Scientist: The target is a tetratricopeptide repeat protein from Nitrospirota: MPNPRIEPLKKVLAIDPNDDVAWFGLGKAYMDDGNFEEAAKSLRQCVTVKPTYSAAYFALAQSLQKLNRLDECRTVCATGIDVSTKNGDAMVTKNLETLKLALGS

The starting binder is a nanobody, numbered sequentially along its chain: QVQLQESGGGLVQAGGSLRLSCAASGTINDNYEVGWYRQAPGKERELVAGIFSKGYIFYADSVKSRFTISRDNAKNTVYLQMNSLKPEDTAVYYCAALSMKSVPNPYWGQGTQVTVSS

This is the structural model for those sequences.
């Protein structure tokens, strides 16, 4: 059952493909549907458009973990920890560190 | 934490109008995507109208030109003006708010019944 936010968000992005918030929202909607492949694609667009979007790194890492793309997940965690620390987003930093540890060390 | 409470539902004749209100207990500002959803018995919940990032407004095709969504950030309230109501608009209407800055589930209201008689 498609999340009802997906089609509206795609229309927003057709008008403004540089809308980082809309890419984040689309990724979140795909995660809600369990479509982690499309979530990862959308969330990568989010951080491409806005490299300082702390929350998107965590959502992207979660999606990659669900897809068992663990090397990519580790890389995204490392980048996201650096970004969120510089932004002062302590909760995002903590979440990414927890996820990174769960992947093995 | 945000709590949402809908009001303004009721019984109305086809062709009539209702205005739904959604009062929030916490701040809902431009960092929140807000929307009105509806669900009729045995049917899937559908997004009726939403205010997205940068103020983009979405309406479902079935309500376009008849419904108007608006928000009043000073009152922490979201509105749905429903004109030219039809029996197929009969449903429980839910207000929702979703933070654009984190990975949370949306906040939902408890719903308000709208019944449109022919």

Colleague: Every structure and binding effect here comes from computation rather than measurement.

Scientist: Is predicted binding better after S53N and Y56S, both in CDR2, or not?

Colleague: Not. It's predicted to be far worse. The binder's Ser53 hydrogen-bonds to target Asp19 and rests against Val21, while its Tyr56 covers Val12 and Ile15 on a target helix. The variant has no reliable pose. Crowding at 53 or losing the ring at 56 could be responsible. The starting design remains the parent, the best so far, on which each round builds.

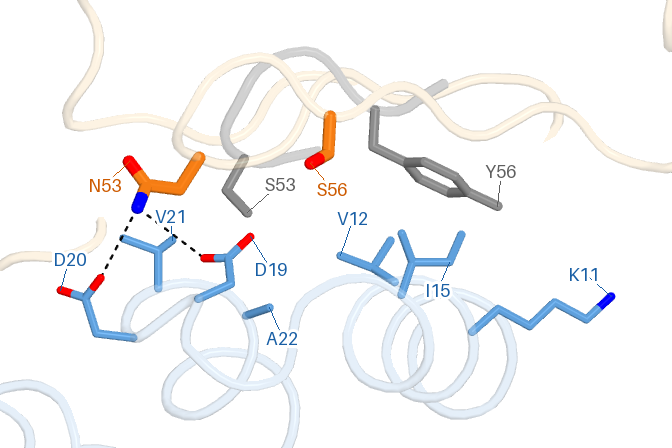
S53N and Y56S near target Val12, Ile15, Asp19 and Val21, with old side chains gray, new ones orange and target residues blue. Here and below, any dashes link polar atoms that lie close in one sampled model; the text follows the consensus of the predictions, so the two can differ.

Scientist: Does K54R, also in CDR2, strengthen or weaken the modelled complex?

Colleague: It does neither, so Lys54 stays. The lysine forms a salt bridge with Asp16 and lies against Asp19 in an acidic target loop. Arginine keeps both contacts, and its broader charged group adds bridges to target Asp19 and Asp20, without a clear predicted gain.

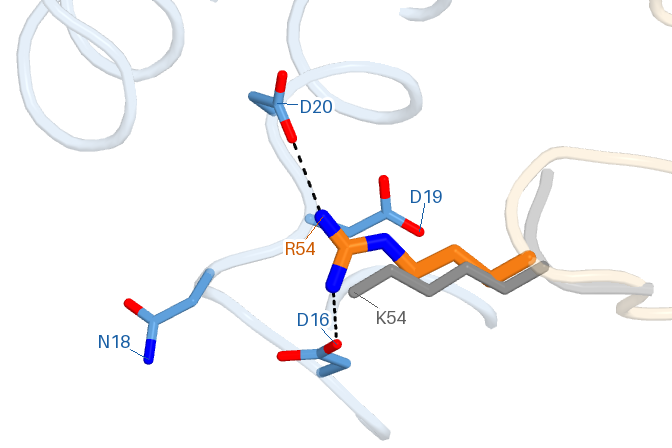
K54R beside target Asp16, Asp19 and Asp20.

Scientist: True or false: with S53L, the binder is no longer expected to bind as well as the parent.

Colleague: True, it's expected to bind less well, and its placement becomes uncertain. Leucine's side chain cannot replace serine's hydrogen bond to target Asp19, and it may be too bulky beside Val21. That suggests this spot suits a small polar residue.

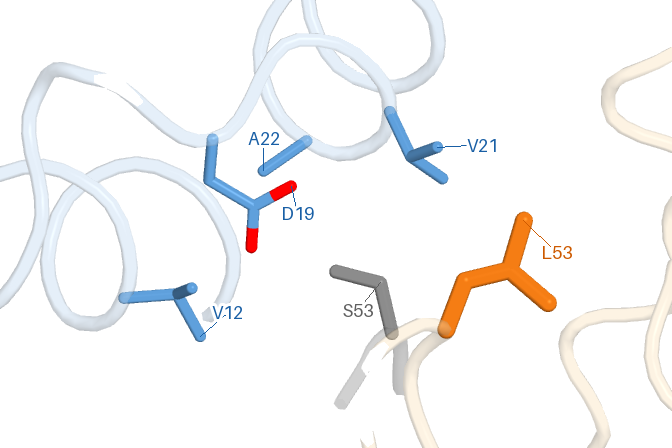
S53L next to target Asp19, Val21 and Ala22.

Scientist: Is binding better after E33G in CDR1, or not?

Colleague: No, the prediction is much worse. The binder's Glu33 pairs with the positive charge of Arg5 on a target helix. Glycine has no side chain to make that salt bridge, and no dependable pose emerges. The charge pair probably helps anchor the binder.

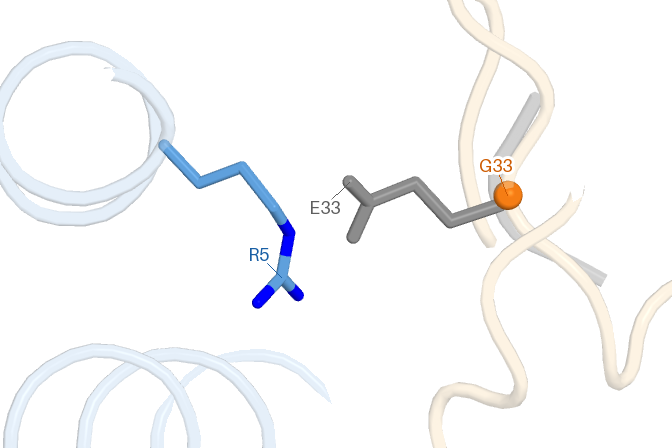
E33G laid onto the parent's pose, with target Arg5.

Scientist: Does F52S in CDR2 strengthen or weaken the complex?

Colleague: It weakens the predicted complex greatly. The binder's Phe52 sits against Pro8 and Leu9, a nonpolar patch on a target helix. Serine is small and polar, so it likely leaves that patch uncovered, though the variant can't be placed with confidence.

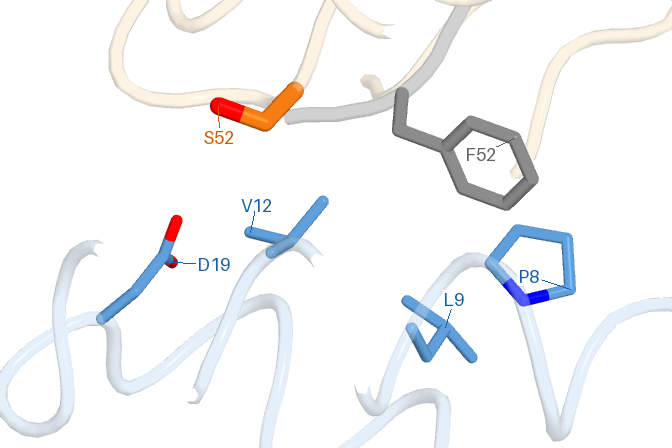
F52S near target Pro8 and Leu9.

Scientist: True or false: with E33Y and V103N, predicted binding falls short of the parent's.

Colleague: True, it's predicted to be weaker, with no trustworthy pose. Tyrosine lacks the charge that pairs with target Arg5. In CDR3, asparagine puts a polar amide where Val103 leans on the target's Lys28 and Phe58. Either swap could hurt, and this round doesn't separate them.

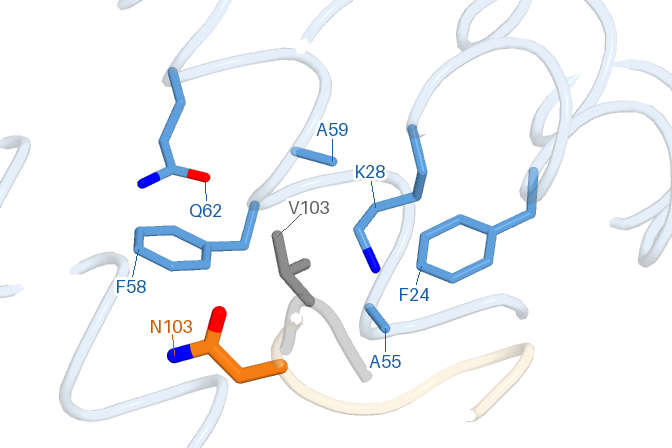
V103N overlaid on the parent's pose, near target Lys28, Phe58 and Ala59.

Scientist: Is binding better after F58L in the binder's CDR2, or not?

Colleague: Not better; it's about unchanged in the prediction. The binder's Phe58 touches target Pro8. Leucine keeps that contact and reaches Lys11, while framework Glu44 gains a contact with target Pro2. Either hydrophobic side chain seems adequate, and the parent keeps phenylalanine.

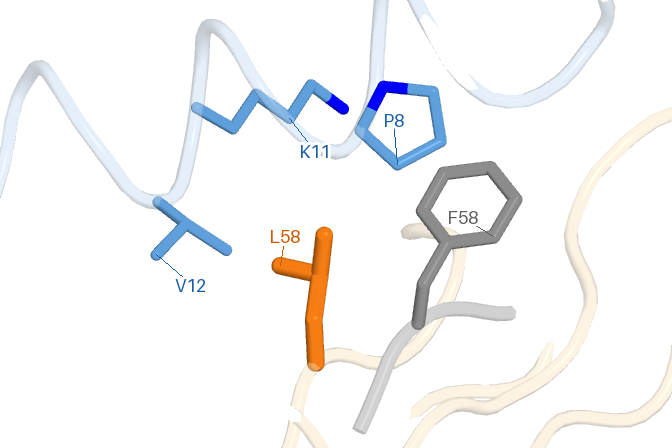
F58L beside target Pro8, Lys11 and Val12.

Scientist: Does S102G in CDR3 strengthen or weaken the computed complex?

Colleague: Neither, so it isn't carried forward. The binder's Ser102 only grazes target Phe24 and Ala55. Glycine makes no lasting contact, although binder Pro104 now settles against target Lys28. The serine side chain apparently contributes little.

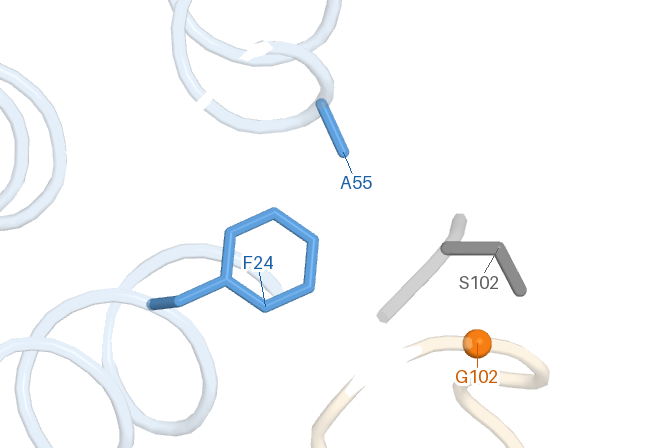
S102G near target Phe24 and Ala55.

Scientist: True or false: with E33P and Y56E, the binder no longer holds the target as well.

Colleague: True, its predicted hold is far weaker, and it has no convincing pose. Proline removes the charge facing target Arg5 and constrains the CDR1 backbone. Glutamate brings a charge to where tyrosine covers the target's nonpolar Val12 and Ile15. Both are plausible costs.

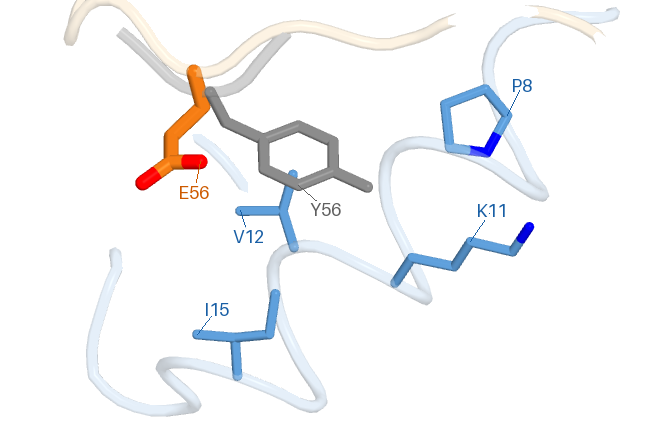
Y56E placed on the parent's pose, near target Val12 and Ile15.

Scientist: Is binding better after K54Y, or not?

Colleague: Not. Computed binding is far worse, and the pose is unresolved. Tyrosine cannot make lysine's salt bridge to target Asp16. Since arginine is tolerated here, positive charge is probably what this acidic loop favors.

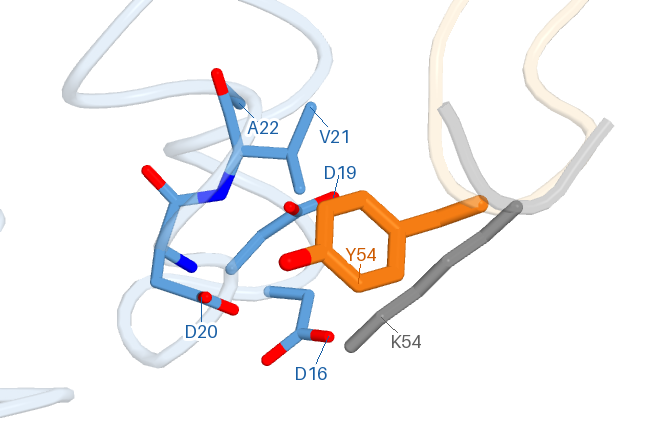
K54Y laid onto the parent's pose, beside target Asp16, Asp19 and Asp20.

Scientist: Do E33Q and L98G together strengthen or weaken the complex?

Colleague: They weaken the modelled complex sharply, leaving no reliable arrangement. Glutamine keeps glutamate's shape but lacks the charge for a salt bridge to target Arg5. Leu98 in CDR3 only brushes that arginine, but glycine could loosen the loop, so charge alone can't be blamed.

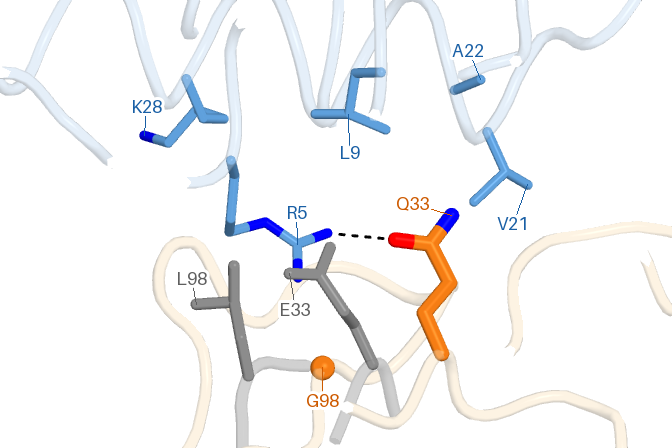
E33Q and L98G with target Arg5, Leu9 and Lys28.

Scientist: True or false: with S53R and Y56W, the binder binds less well than the parent.

Colleague: True, far less well by prediction. Arginine replaces the small serine bonded to target Asp19, and tryptophan enlarges the ring over target Val12 and Ile15. Both sound chemically compatible, so bulk may be the trouble, but there is no firm pose to confirm it.

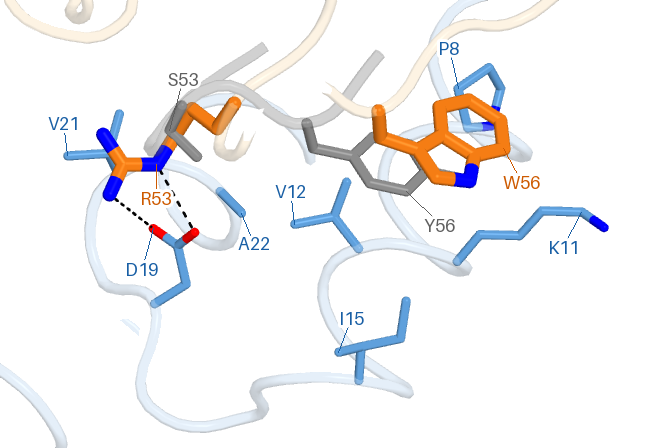
S53R and Y56W near target Val12, Ile15, Asp19 and Val21.

Scientist: Is binding better after Y56L alone, or not?

Colleague: No, it's predicted to be worse, and the docking is uncertain. Leucine is nonpolar, like the target's Val12 and Ile15, yet it doesn't stand in for tyrosine. The flat ring's shape or reach may matter as well as its hydrophobicity.

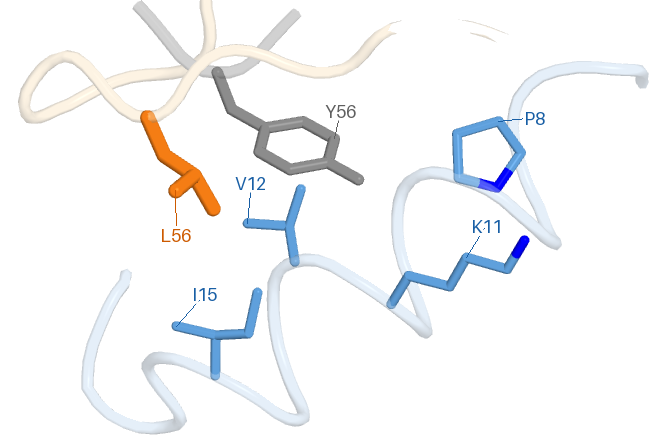
Y56L beside target Val12 and Ile15.

Scientist: Do S102T and P104D, both in CDR3, strengthen or weaken the complex?

Colleague: They strengthen the predicted complex greatly, and this becomes the parent. Before the swaps, Ser102 skims target Phe24 and Ala55, and Pro104 hardly meets target Lys28. Now Thr102, Asp104 and the binder's unchanged Ser99 all make backbone hydrogen bonds to Lys28, while binder Leu98 presses against both that lysine and target Arg5.

Because the new bonds involve backbone, the loop may be fitting more closely around the lysine. Removing proline could allow that, threonine's branching could steady it, and aspartate's charge could complement it. Neither swap can take the credit alone.

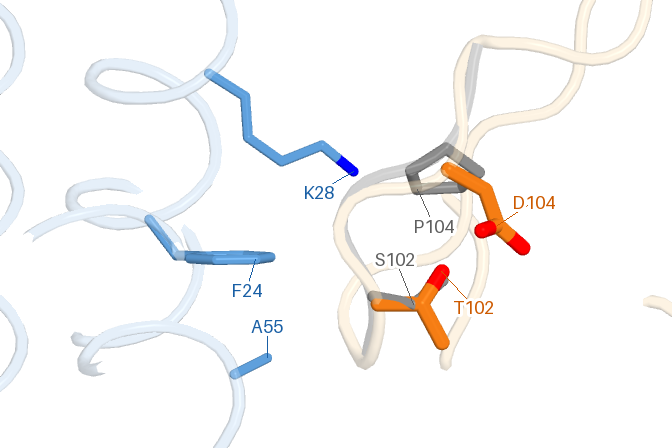
S102T and P104D near target Phe24, Lys28 and Ala55.

Scientist: True or false: with E33Y and V103L, the binder no longer matches this new parent.

Colleague: True, expected binding is much weaker, with no credible pose. In the parent, Glu33 both lies against target Arg5 and forms the salt bridge, and Val103 nestles against the target's Phe58 and Ala59. Tyrosine gives up the charge, and the longer leucine may crowd that helix, but their shares are unknown.

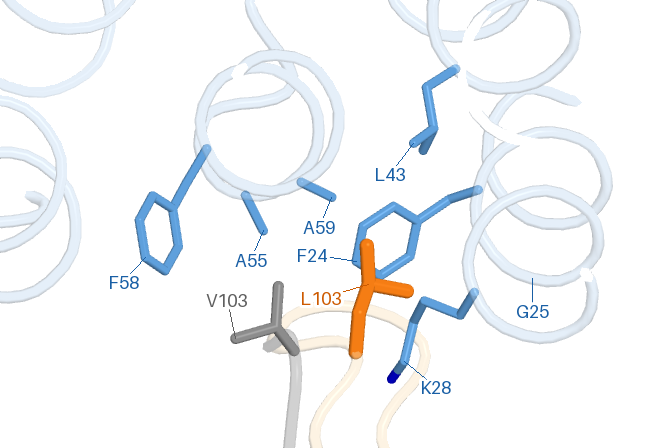
V103L overlaid on the parent's pose, near target Phe24, Phe58 and Ala59.

Scientist: Is binding better after T102I, or not?

Colleague: Not. It's modelled as worse, so Thr102 stays. Isoleucine keeps the backbone hydrogen bond to target Lys28, and binder Val103 even gains a contact with target Phe24, so the contacts don't explain the drop. Both residues are branched; perhaps threonine's smaller size or hydroxyl suits the loop.

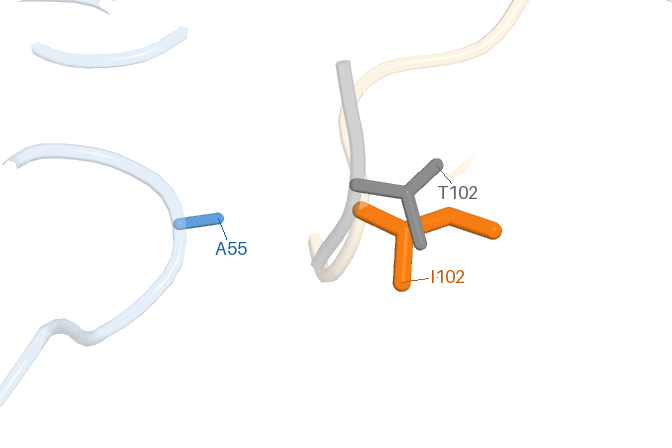
T102I next to target Ala55.

Scientist: Does Y32S in CDR1 strengthen or weaken the complex?

Colleague: It strengthens it in the prediction and is carried forward. Neither tyrosine nor serine makes steady contact with the target. The binder's Glu33 and Leu98 lose their packing against target Arg5, though the salt bridge survives. An indirect effect on loop shape is possible, but these contacts don't account for the gain.

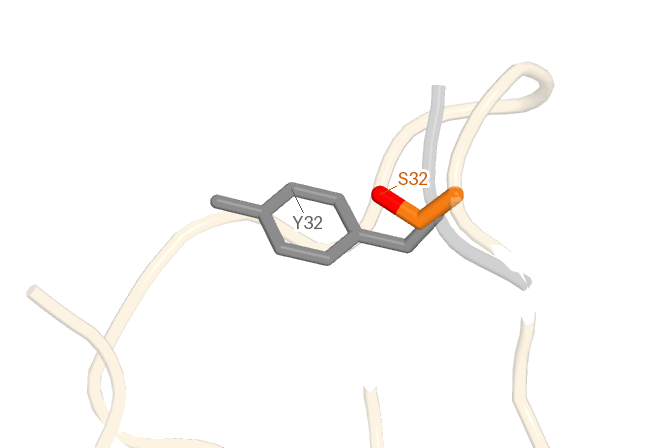
Y32S, with no target residue close enough to be drawn.

Scientist: Which design comes out best overall?

Colleague: The one carrying Y32S, S102T and P104D. It has a confidently modelled interface and is predicted to bind far better than the start: QVQLQESGGGLVQAGGSLRLSCAASGTINDNSEVGWYRQAPGKERELVAGIFSKGYIFYADSVKSRFTISRDNAKNTVYLQMNSLKPEDTAVYYCAALSMKTVDNPYWGQGTQVTVSS

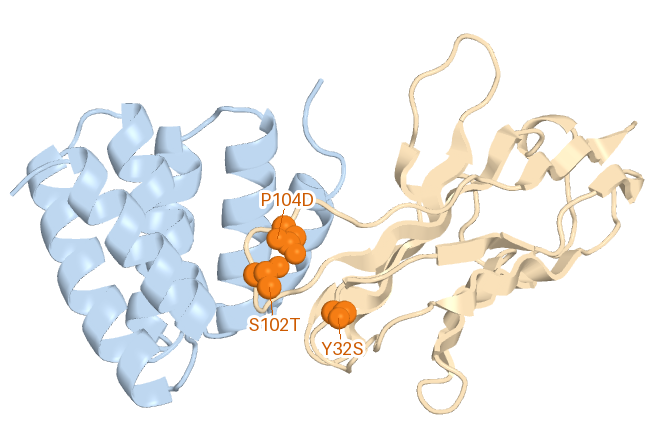
The whole final complex, with the target pale blue, the binder pale orange and the side chains changed by Y32S, S102T and P104D as orange spheres.

Scientist: What does this target want from a binder?

Colleague: The predictions favor matched charges on either side of a hydrophobic patch: an acid at binder position 33 for target Arg5, and lysine or arginine at 54 for the loop around target Asp16. Between them, they favor the binder's Phe52 and Tyr56 rings over target Pro8, Leu9 and Val12, with phenylalanine or leucine at binder position 58. Position 53 does best with a small hydrogen-bonding serine facing target Asp19.

In CDR3, they favor backbone hydrogen bonds to target Lys28, seen with Thr102 and Asp104 together. The best design also keeps Met100 against target Val21, Phe24 and Gly25, and Val103 against target Phe58 and Ala59, though no swap tests either alone. Away from direct contact, serine is preferred to tyrosine at binder position 32.

The predictions argue against removing the binder's charge at 33 or 54, adding bulk at 53, giving up the rings at 52 or 56, and replacing Thr102 with isoleucine.